# Minibinder design against the CUB domain of procollagen C-endopeptidase enhancer 2

The target is a CUB domain of human procollagen C-endopeptidase enhancer 2.

Target sequence: CGGILTGESGFIGSEGFPGVYPPNSKCTWKITVPEGKVVVLNFRFIDLESDNLCRYDFVDVYNGHANGQRIGRFCGTFRPGALVSSGNKMMVQMISDANTAGNGFMAMFSAA

Starting binder: GPPKYPVYMILVDKKTGKKTKYDLGDFTEKEFYELAEFIKNQLKSKGKIKIIKKKDSKTLVLPKSYPIFSETELIKDLNQ

This is the structural model for those sequences.
Amino acid sequence: CGGILTGESGFIGSEGFPGVYPPNSKCTWKITVPEGKVVVLNFRFIDLESDNLCRYDFVDVYNGHANGQRIGRFCGTFRPGALVSSGNKMMVQMISDANTAGNGFMAMFSAA
Amino acid sequence: GPPKYPVYMILVDKKTGKKTKYDLGDFTEKEFYELAEFIKNQLKSKGKIKIIKKKDSKTLVLPKSYPIFSETELIKDLNQ
Repeated sequence: CGGILTGESGFIGSEGFPGVYPPNSKCTWKITVPEGKVVVLNFRFIDLESDNLCRYDFVDVYNGHANGQRIGRFCGTFRPGALVSSGNKMMVQMISDANTAGNGFMAMFSAA
Repeated sequence: GPPKYPVYMILVDKKTGKKTKYDLGDFTEKEFYELAEFIKNQLKSKGKIKIIKKKDSKTLVLPKSYPIFSETELIKDLNQ
């Protein structure tokens, strides 16, 4: 699961989307767009087990591919607004625990 | 910019026939073809994407657990 994505645009999503996402998993997407541009990420679908603090099943979005500032953490069914990286790299990470009940997520990235 | 149109996703439960429709937001034609290719890759040999094309929207019909229809059958439904 996860992957390395390079280019002007593309899609990422949970393993088996739109099927129920796997339990006890950690998947990482590392996105690189051309230098001089930033990554814009738009969630098109999200359905992760809801929790007030997104403690168990969530998607984290980070600036860069390592040790970058977290842009946000998301769960539930509400699509967040567009997320914009500070540079040409972004990392997305999905975590699930033993209890999964949702169709996962799918998001679209582009260079801006 | 290029025109955008709403895209929907319908998940069909093979066991019950229950359909759940989701609004994926607006896409350009190019973005829609890229989405369809992405979903095709997610499904691999587990099923087929069915596309319903209307003047002002597109809908992806996807199996929740099993492929439902060919693209030809979807075209018949649209031509009623």

Every structure and binding outcome here is predicted, not measured.

## The aromatic surface around target F11 and F17

The first candidate is L24V/F38W. Binder L24, on strand 2, touches target F45 and makes backbone hydrogen bonds to R44 and R79, while binder F38, on helix 1, covers target F11, I12 and M106. The variant is predicted to engage the target about as strongly as the starting design, which remains the parent (the design that each new candidate modifies). V24 keeps the hydrogen bonds, and W38 also reaches target G13 and F17, with no evident net benefit.

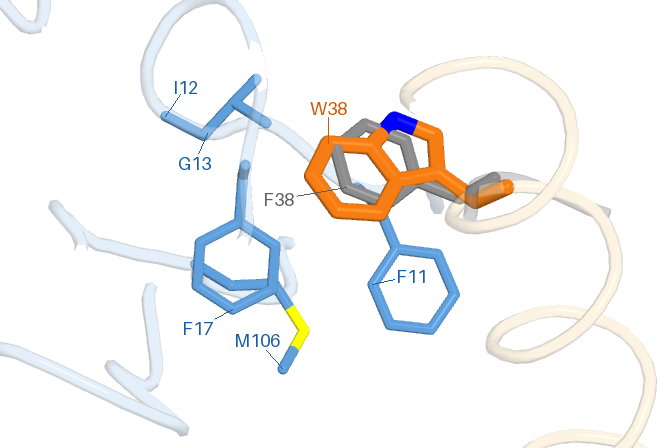
F38W beside target F11, I12, G13, F17 and M106, with the old side chain gray, the new one orange and target residues blue. These views use one predicted model apiece and draw its polar contacts as dashes; the text follows the consensus of the predictions, so the two can differ.

M9F/E31S replaces a strand 1 methionine lying against target F17 and F45, and a helix glutamate touching target M108. Predicted affinity goes down. F9 adds target P18, but S31 only grazes F11 and M108. Either the rigid ring or the shortened helix side chain could be responsible.

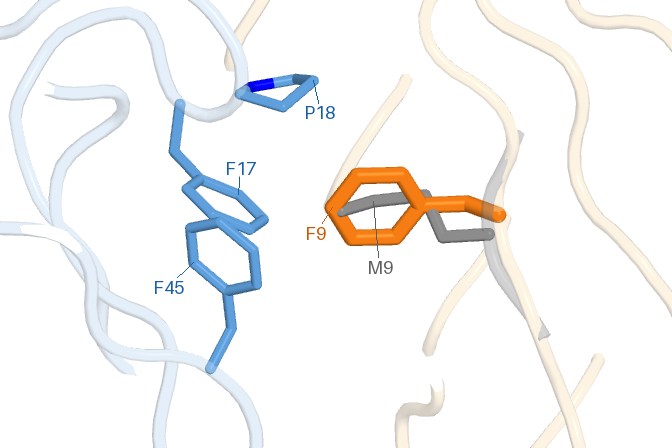
M9F with target F17, P18 and F45.

In F27L/E34K, the strand 2 phenylalanine starts against target F11, R44 and M108, and the helix glutamate against F11. The pair makes for a worse predicted binder. L27 retains only target M108, and K34 just brushes S9 and F11. Losing the broad aromatic contact is a plausible cause, though the charge reversal may contribute.

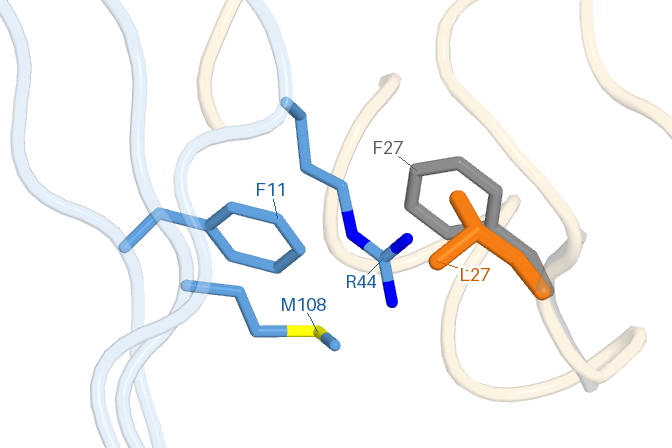
F27L with target F11, R44 and M108.

T72I changes a strand 5 residue that has no stable contact with the target. The variant is predicted to bind more strongly and becomes the parent. I72 makes no lasting contact either, but binder L11 now meets target N103, and binder Y66 hydrogen-bonds to the backbone of target G16 and G19. The effect may be indirect, perhaps through how the binder sits.

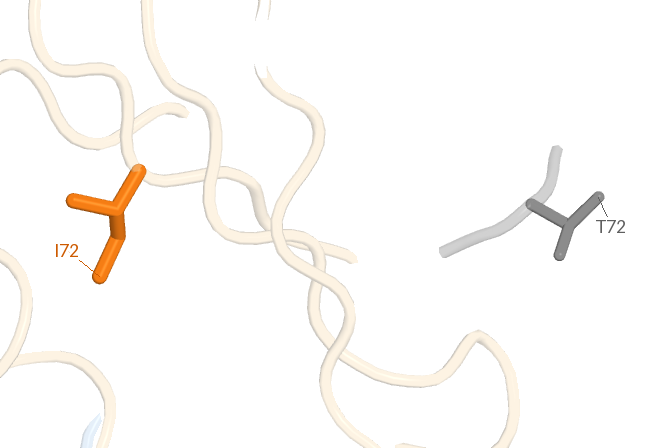
T72I, with the old binder laid onto the new pose and no target residue close enough to draw.

L35W/S70A alters a helix leucine resting on target F11 and M106, and a strand 5 serine that skims target P18. Computed affinity falls. W35 has the same partners as the leucine, while A70 has no consistent contact. Tryptophan may be too bulky here, but the contacts do not settle the cause.

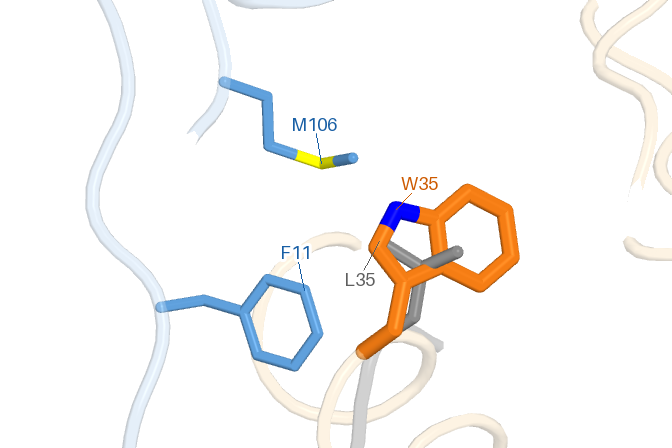
L35W with target F11 and M106.

## The strand 2 edge and the loop around target P18

L24R/L62R replaces the binder leucine beside target R44, F45 and R79, and a loop leucine touching target P18. This makes for a far worse predicted binder. The model cannot place it reliably, so there are no new contacts to read. Repulsion between binder R24 and the target's arginines is one likely factor.

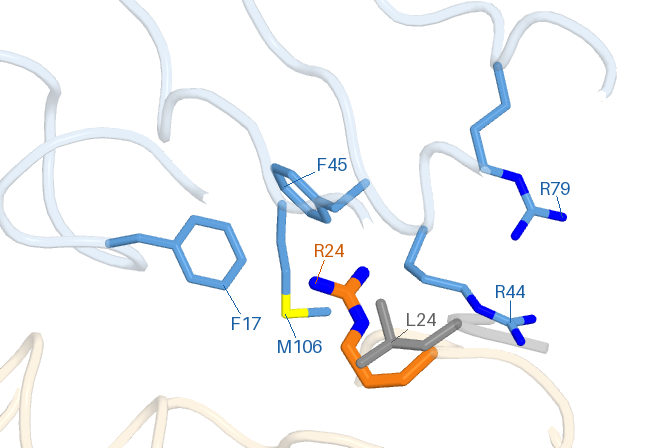
L24R with target F17, R44, F45, R79 and M106.

Next is L11T/G25T. Binder L11, on strand 1, contacts target P18 and N103, while binder G25, on strand 2, lightly touches target R44 and R79. The variant is predicted to engage the target far less strongly than the parent, and its placement is uncertain. Threonine might remove useful nonpolar surface at position 11 or strain a backbone suited to glycine at 25.

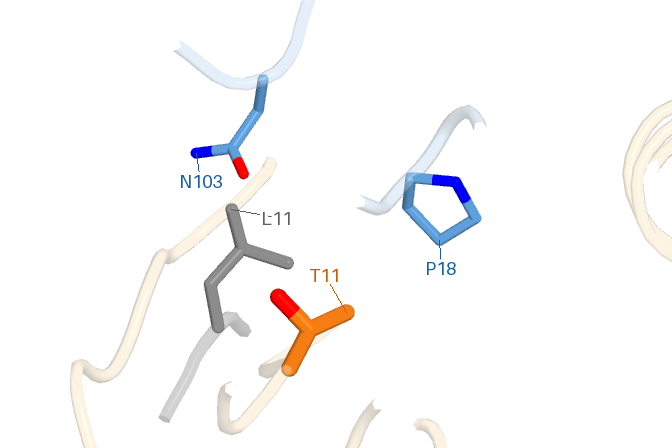
L11T with target P18 and N103.

D23P/L62V changes a strand 2 aspartate whose backbone hydrogen-bonds to target R79, along with the loop leucine on target P18. Predicted affinity is about level, and the parent stays. P23 loses the bond, V62 loses steady contact, and binder Y66 gives up its hydrogen bonds while binder L11 leaves target N103. These interactions therefore seem dispensable.

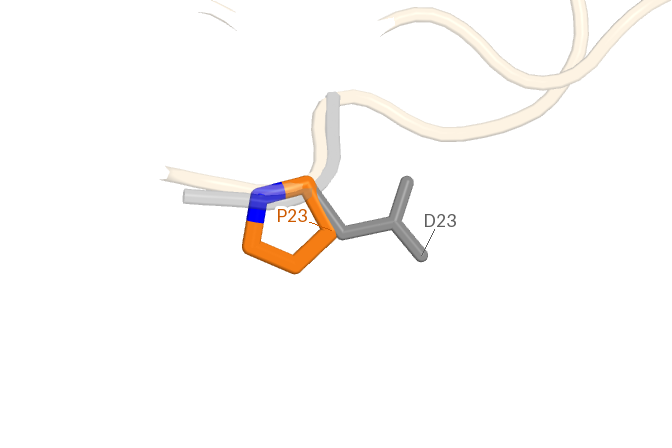
D23P, with no target residue near enough to draw.

Y66R replaces the loop tyrosine that lies against target G19 and bonds to the G16 and G19 backbone. It makes for an essentially unchanged predicted binder and is not kept. R66 finds no regular partner, while binder Q42 gains target G13 and F17, binder L43 gains target P18, and binder E34 leaves target F11. The tyrosine's bonds may be worth little, or the helix may compensate.

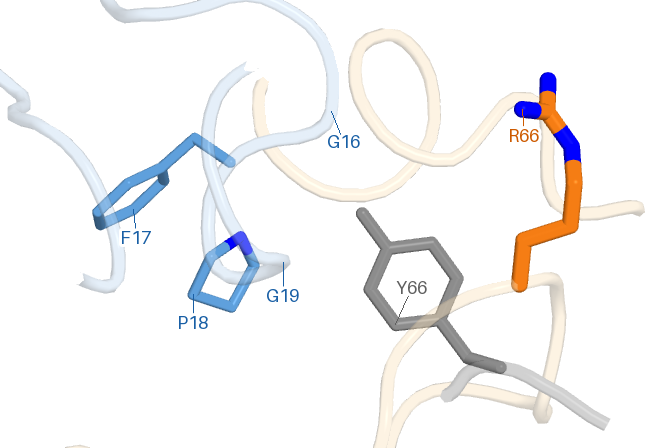
Y66R with target G16, F17, P18 and G19.

In M9K/Q42T, the parent's methionine touches target F17, P18 and F45, and its helix glutamine bonds to the backbone of target S14. The variant is expected to bind about as strongly as the parent, which is retained. K9 still touches target P18 and F45 and bonds to the P18 backbone, while T42 rests against target E15, G16 and F17. Lysine's long hydrocarbon stem probably stands in for part of the methionine.

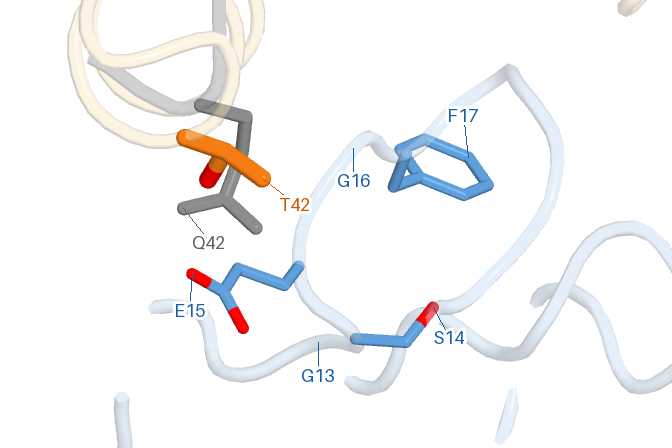
Q42T with target G13, S14, E15, G16 and F17.

L24R now comes alone, replacing the leucine that touches target F45 and bonds through its backbone to R44 and R79. Predicted affinity drops sharply, and no dependable complex emerges. This replacement is thus enough to account for the L24R/L62R result, probably because it puts a long, positive side chain between an aromatic ring and like charges.

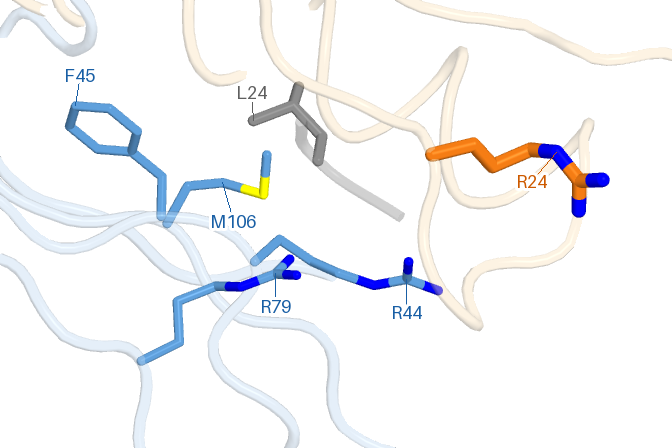
L24R laid onto the earlier design's pose, with target R44, F45, R79 and M106.

D26Q/Y66T changes a strand 2 aspartate with a backbone bond to target R44, and the tyrosine bonded to target G16 and G19. The pair makes for much the same predicted binder and is set aside. Q26 preserves the bond, as a main-chain interaction readily allows. T66 has no stable contact, again suggesting that the tyrosine is optional.

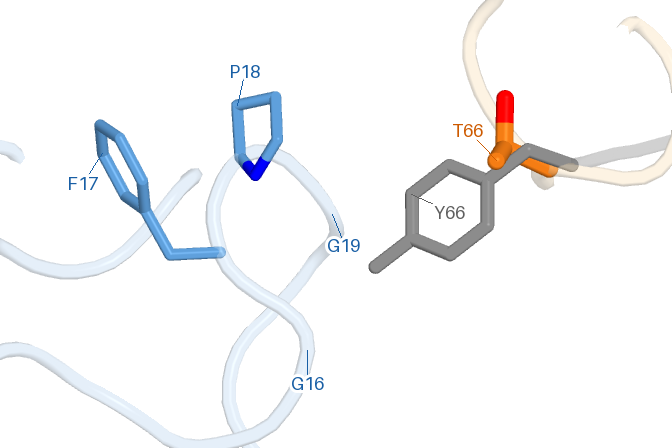
Y66T with target G16, F17, P18 and G19.

Y22W enlarges a strand 2 aromatic that leans on target F45. The variant is predicted to engage the target about as well as the parent and is not carried forward. W22 extends to target D47 and T77, but binder L24 loses its bond to target R79 and binder E34 leaves target F11. The gains and losses may cancel.

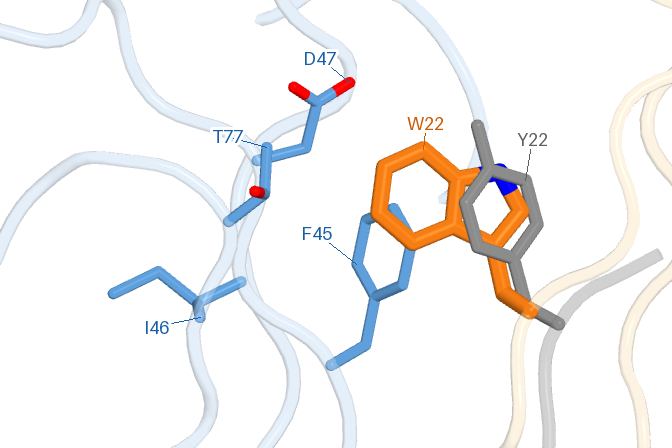
Y22W with target F45, I46, D47 and T77.

L24E puts a negative charge in place of the leucine next to target R44, F45 and R79. Modelled affinity goes down. E24 loses the backbone bonds and only grazes those residues and target M106. With valine tolerated and both charges disfavored, the position appears to need a nonpolar side chain despite the neighboring arginines.

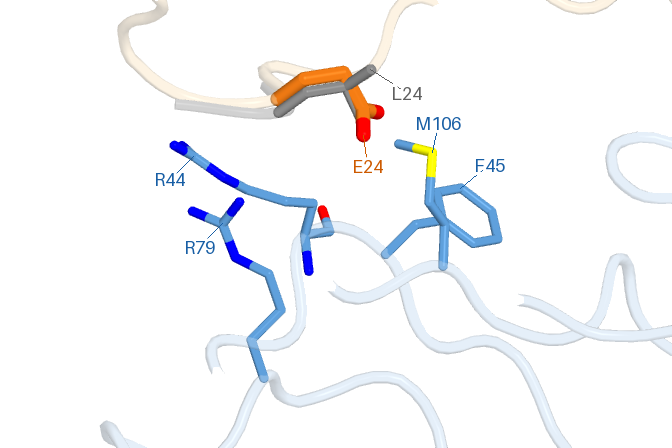
L24E with target R44, F45, R79 and M106.

## The rim near target F11 and N103

E34M/K58I replaces the helix glutamate on target F11 and a strand 4 lysine with no regular target contact. It makes for a better predicted binder and becomes the parent. M34 touches target S9 and F11, I58 remains without a partner, and binder Y66 lets go of target G19. Either added nonpolar contact at 34 or isoleucine's preference for strands at 58 could help.

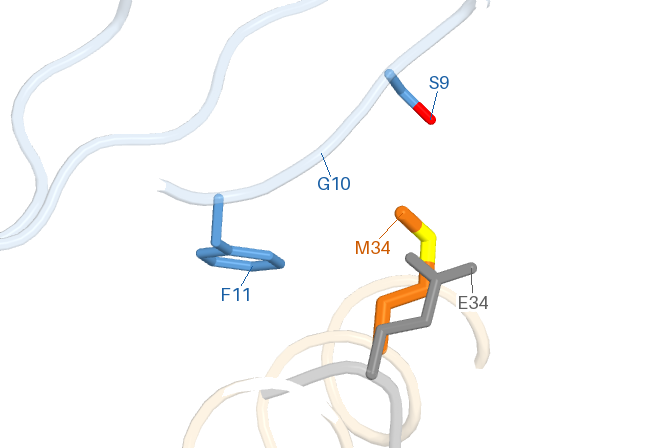
E34M with target S9, G10 and F11.

M34E/F69Y returns the methionine on target S9 and F11 to glutamate, and adds a hydroxyl to a loop phenylalanine that lacks steady contact. The variant is predicted to bind more strongly than the parent and takes its place. E34 touches only target F11, while Y69 lies against target P18 and hydrogen-bonds to N103. The tyrosine is the likelier contributor, though it is never tested alone. The gain comes despite binder K4 approaching the like-charged target R44.

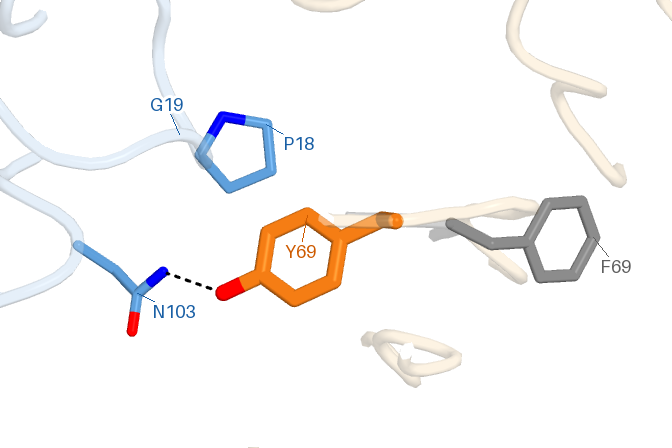
F69Y with target P18, G19 and N103.

L11E/D23T changes the strand 1 leucine on target P18 and the aspartate whose backbone bonds to target R79. Predicted affinity declines, so the parent stands. T23 keeps the bond, but E11 has no stable contact, and binder F38 and Q42 lose some of their hold on target G13 and, for Q42, F17. As with L11T/G25T, a polar residue at 11 is a likely but unproven cause.

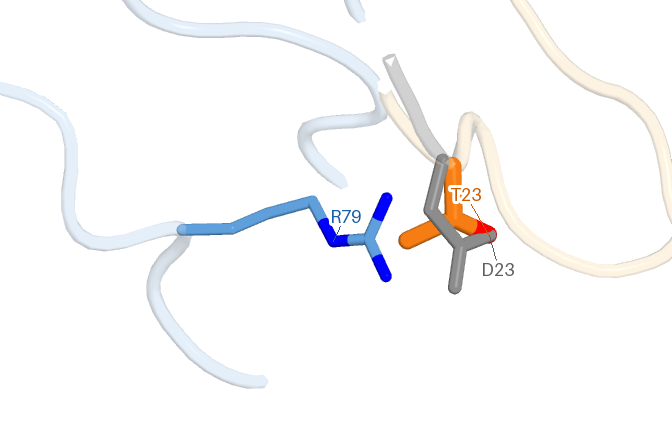
D23T with target R79.

## The whole interface

The best design carries K58I/F69Y/T72I and is predicted to bind far better than the starting design. In this complex, binder I72 also reaches target P18.

Final binder: GPPKYPVYMILVDKKTGKKTKYDLGDFTEKEFYELAEFIKNQLKSKGKIKIIKKKDSITLVLPKSYPIYSEIELIKDLNQ

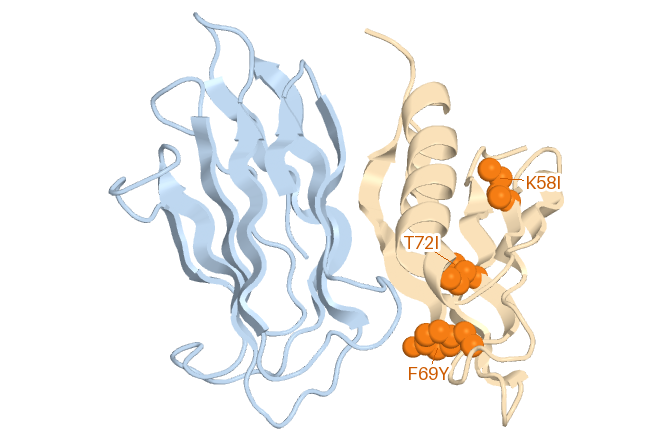
The whole final complex, with the target pale blue, the binder pale orange and side chains that differ from the start as orange spheres.

The predictions favor broad nonpolar cover of this target. Binder F27, L35 and F38 share the surface formed by target F11, M106 and M108, apparently best with aromatics at 27 and 38 and a medium-sized aliphatic residue at 35. Binder M9, L11, I39, L43 and I72 gather around target F17 and P18. A tyrosine at 69 seems well suited to that edge, offering a ring to target P18 and a hydrogen bond to N103. Isoleucine at 72 is the only replacement predicted to help on its own.

Along strand 2, the predictions favor backbone hydrogen bonds to target R44 and R79, with an aromatic at binder 22 and leucine or valine at 24 against target F45. Binder positions 23, 26, 42 and 66 accept quite different side chains, and extra contacts from tryptophan at 22 or 38 bring no clear gain.

The clearest thing to avoid is charge at binder 24, especially arginine. Polar residues at 11, a smaller side chain at 27 and tryptophan at 35 also look unfavorable, although each is seen only alongside another replacement.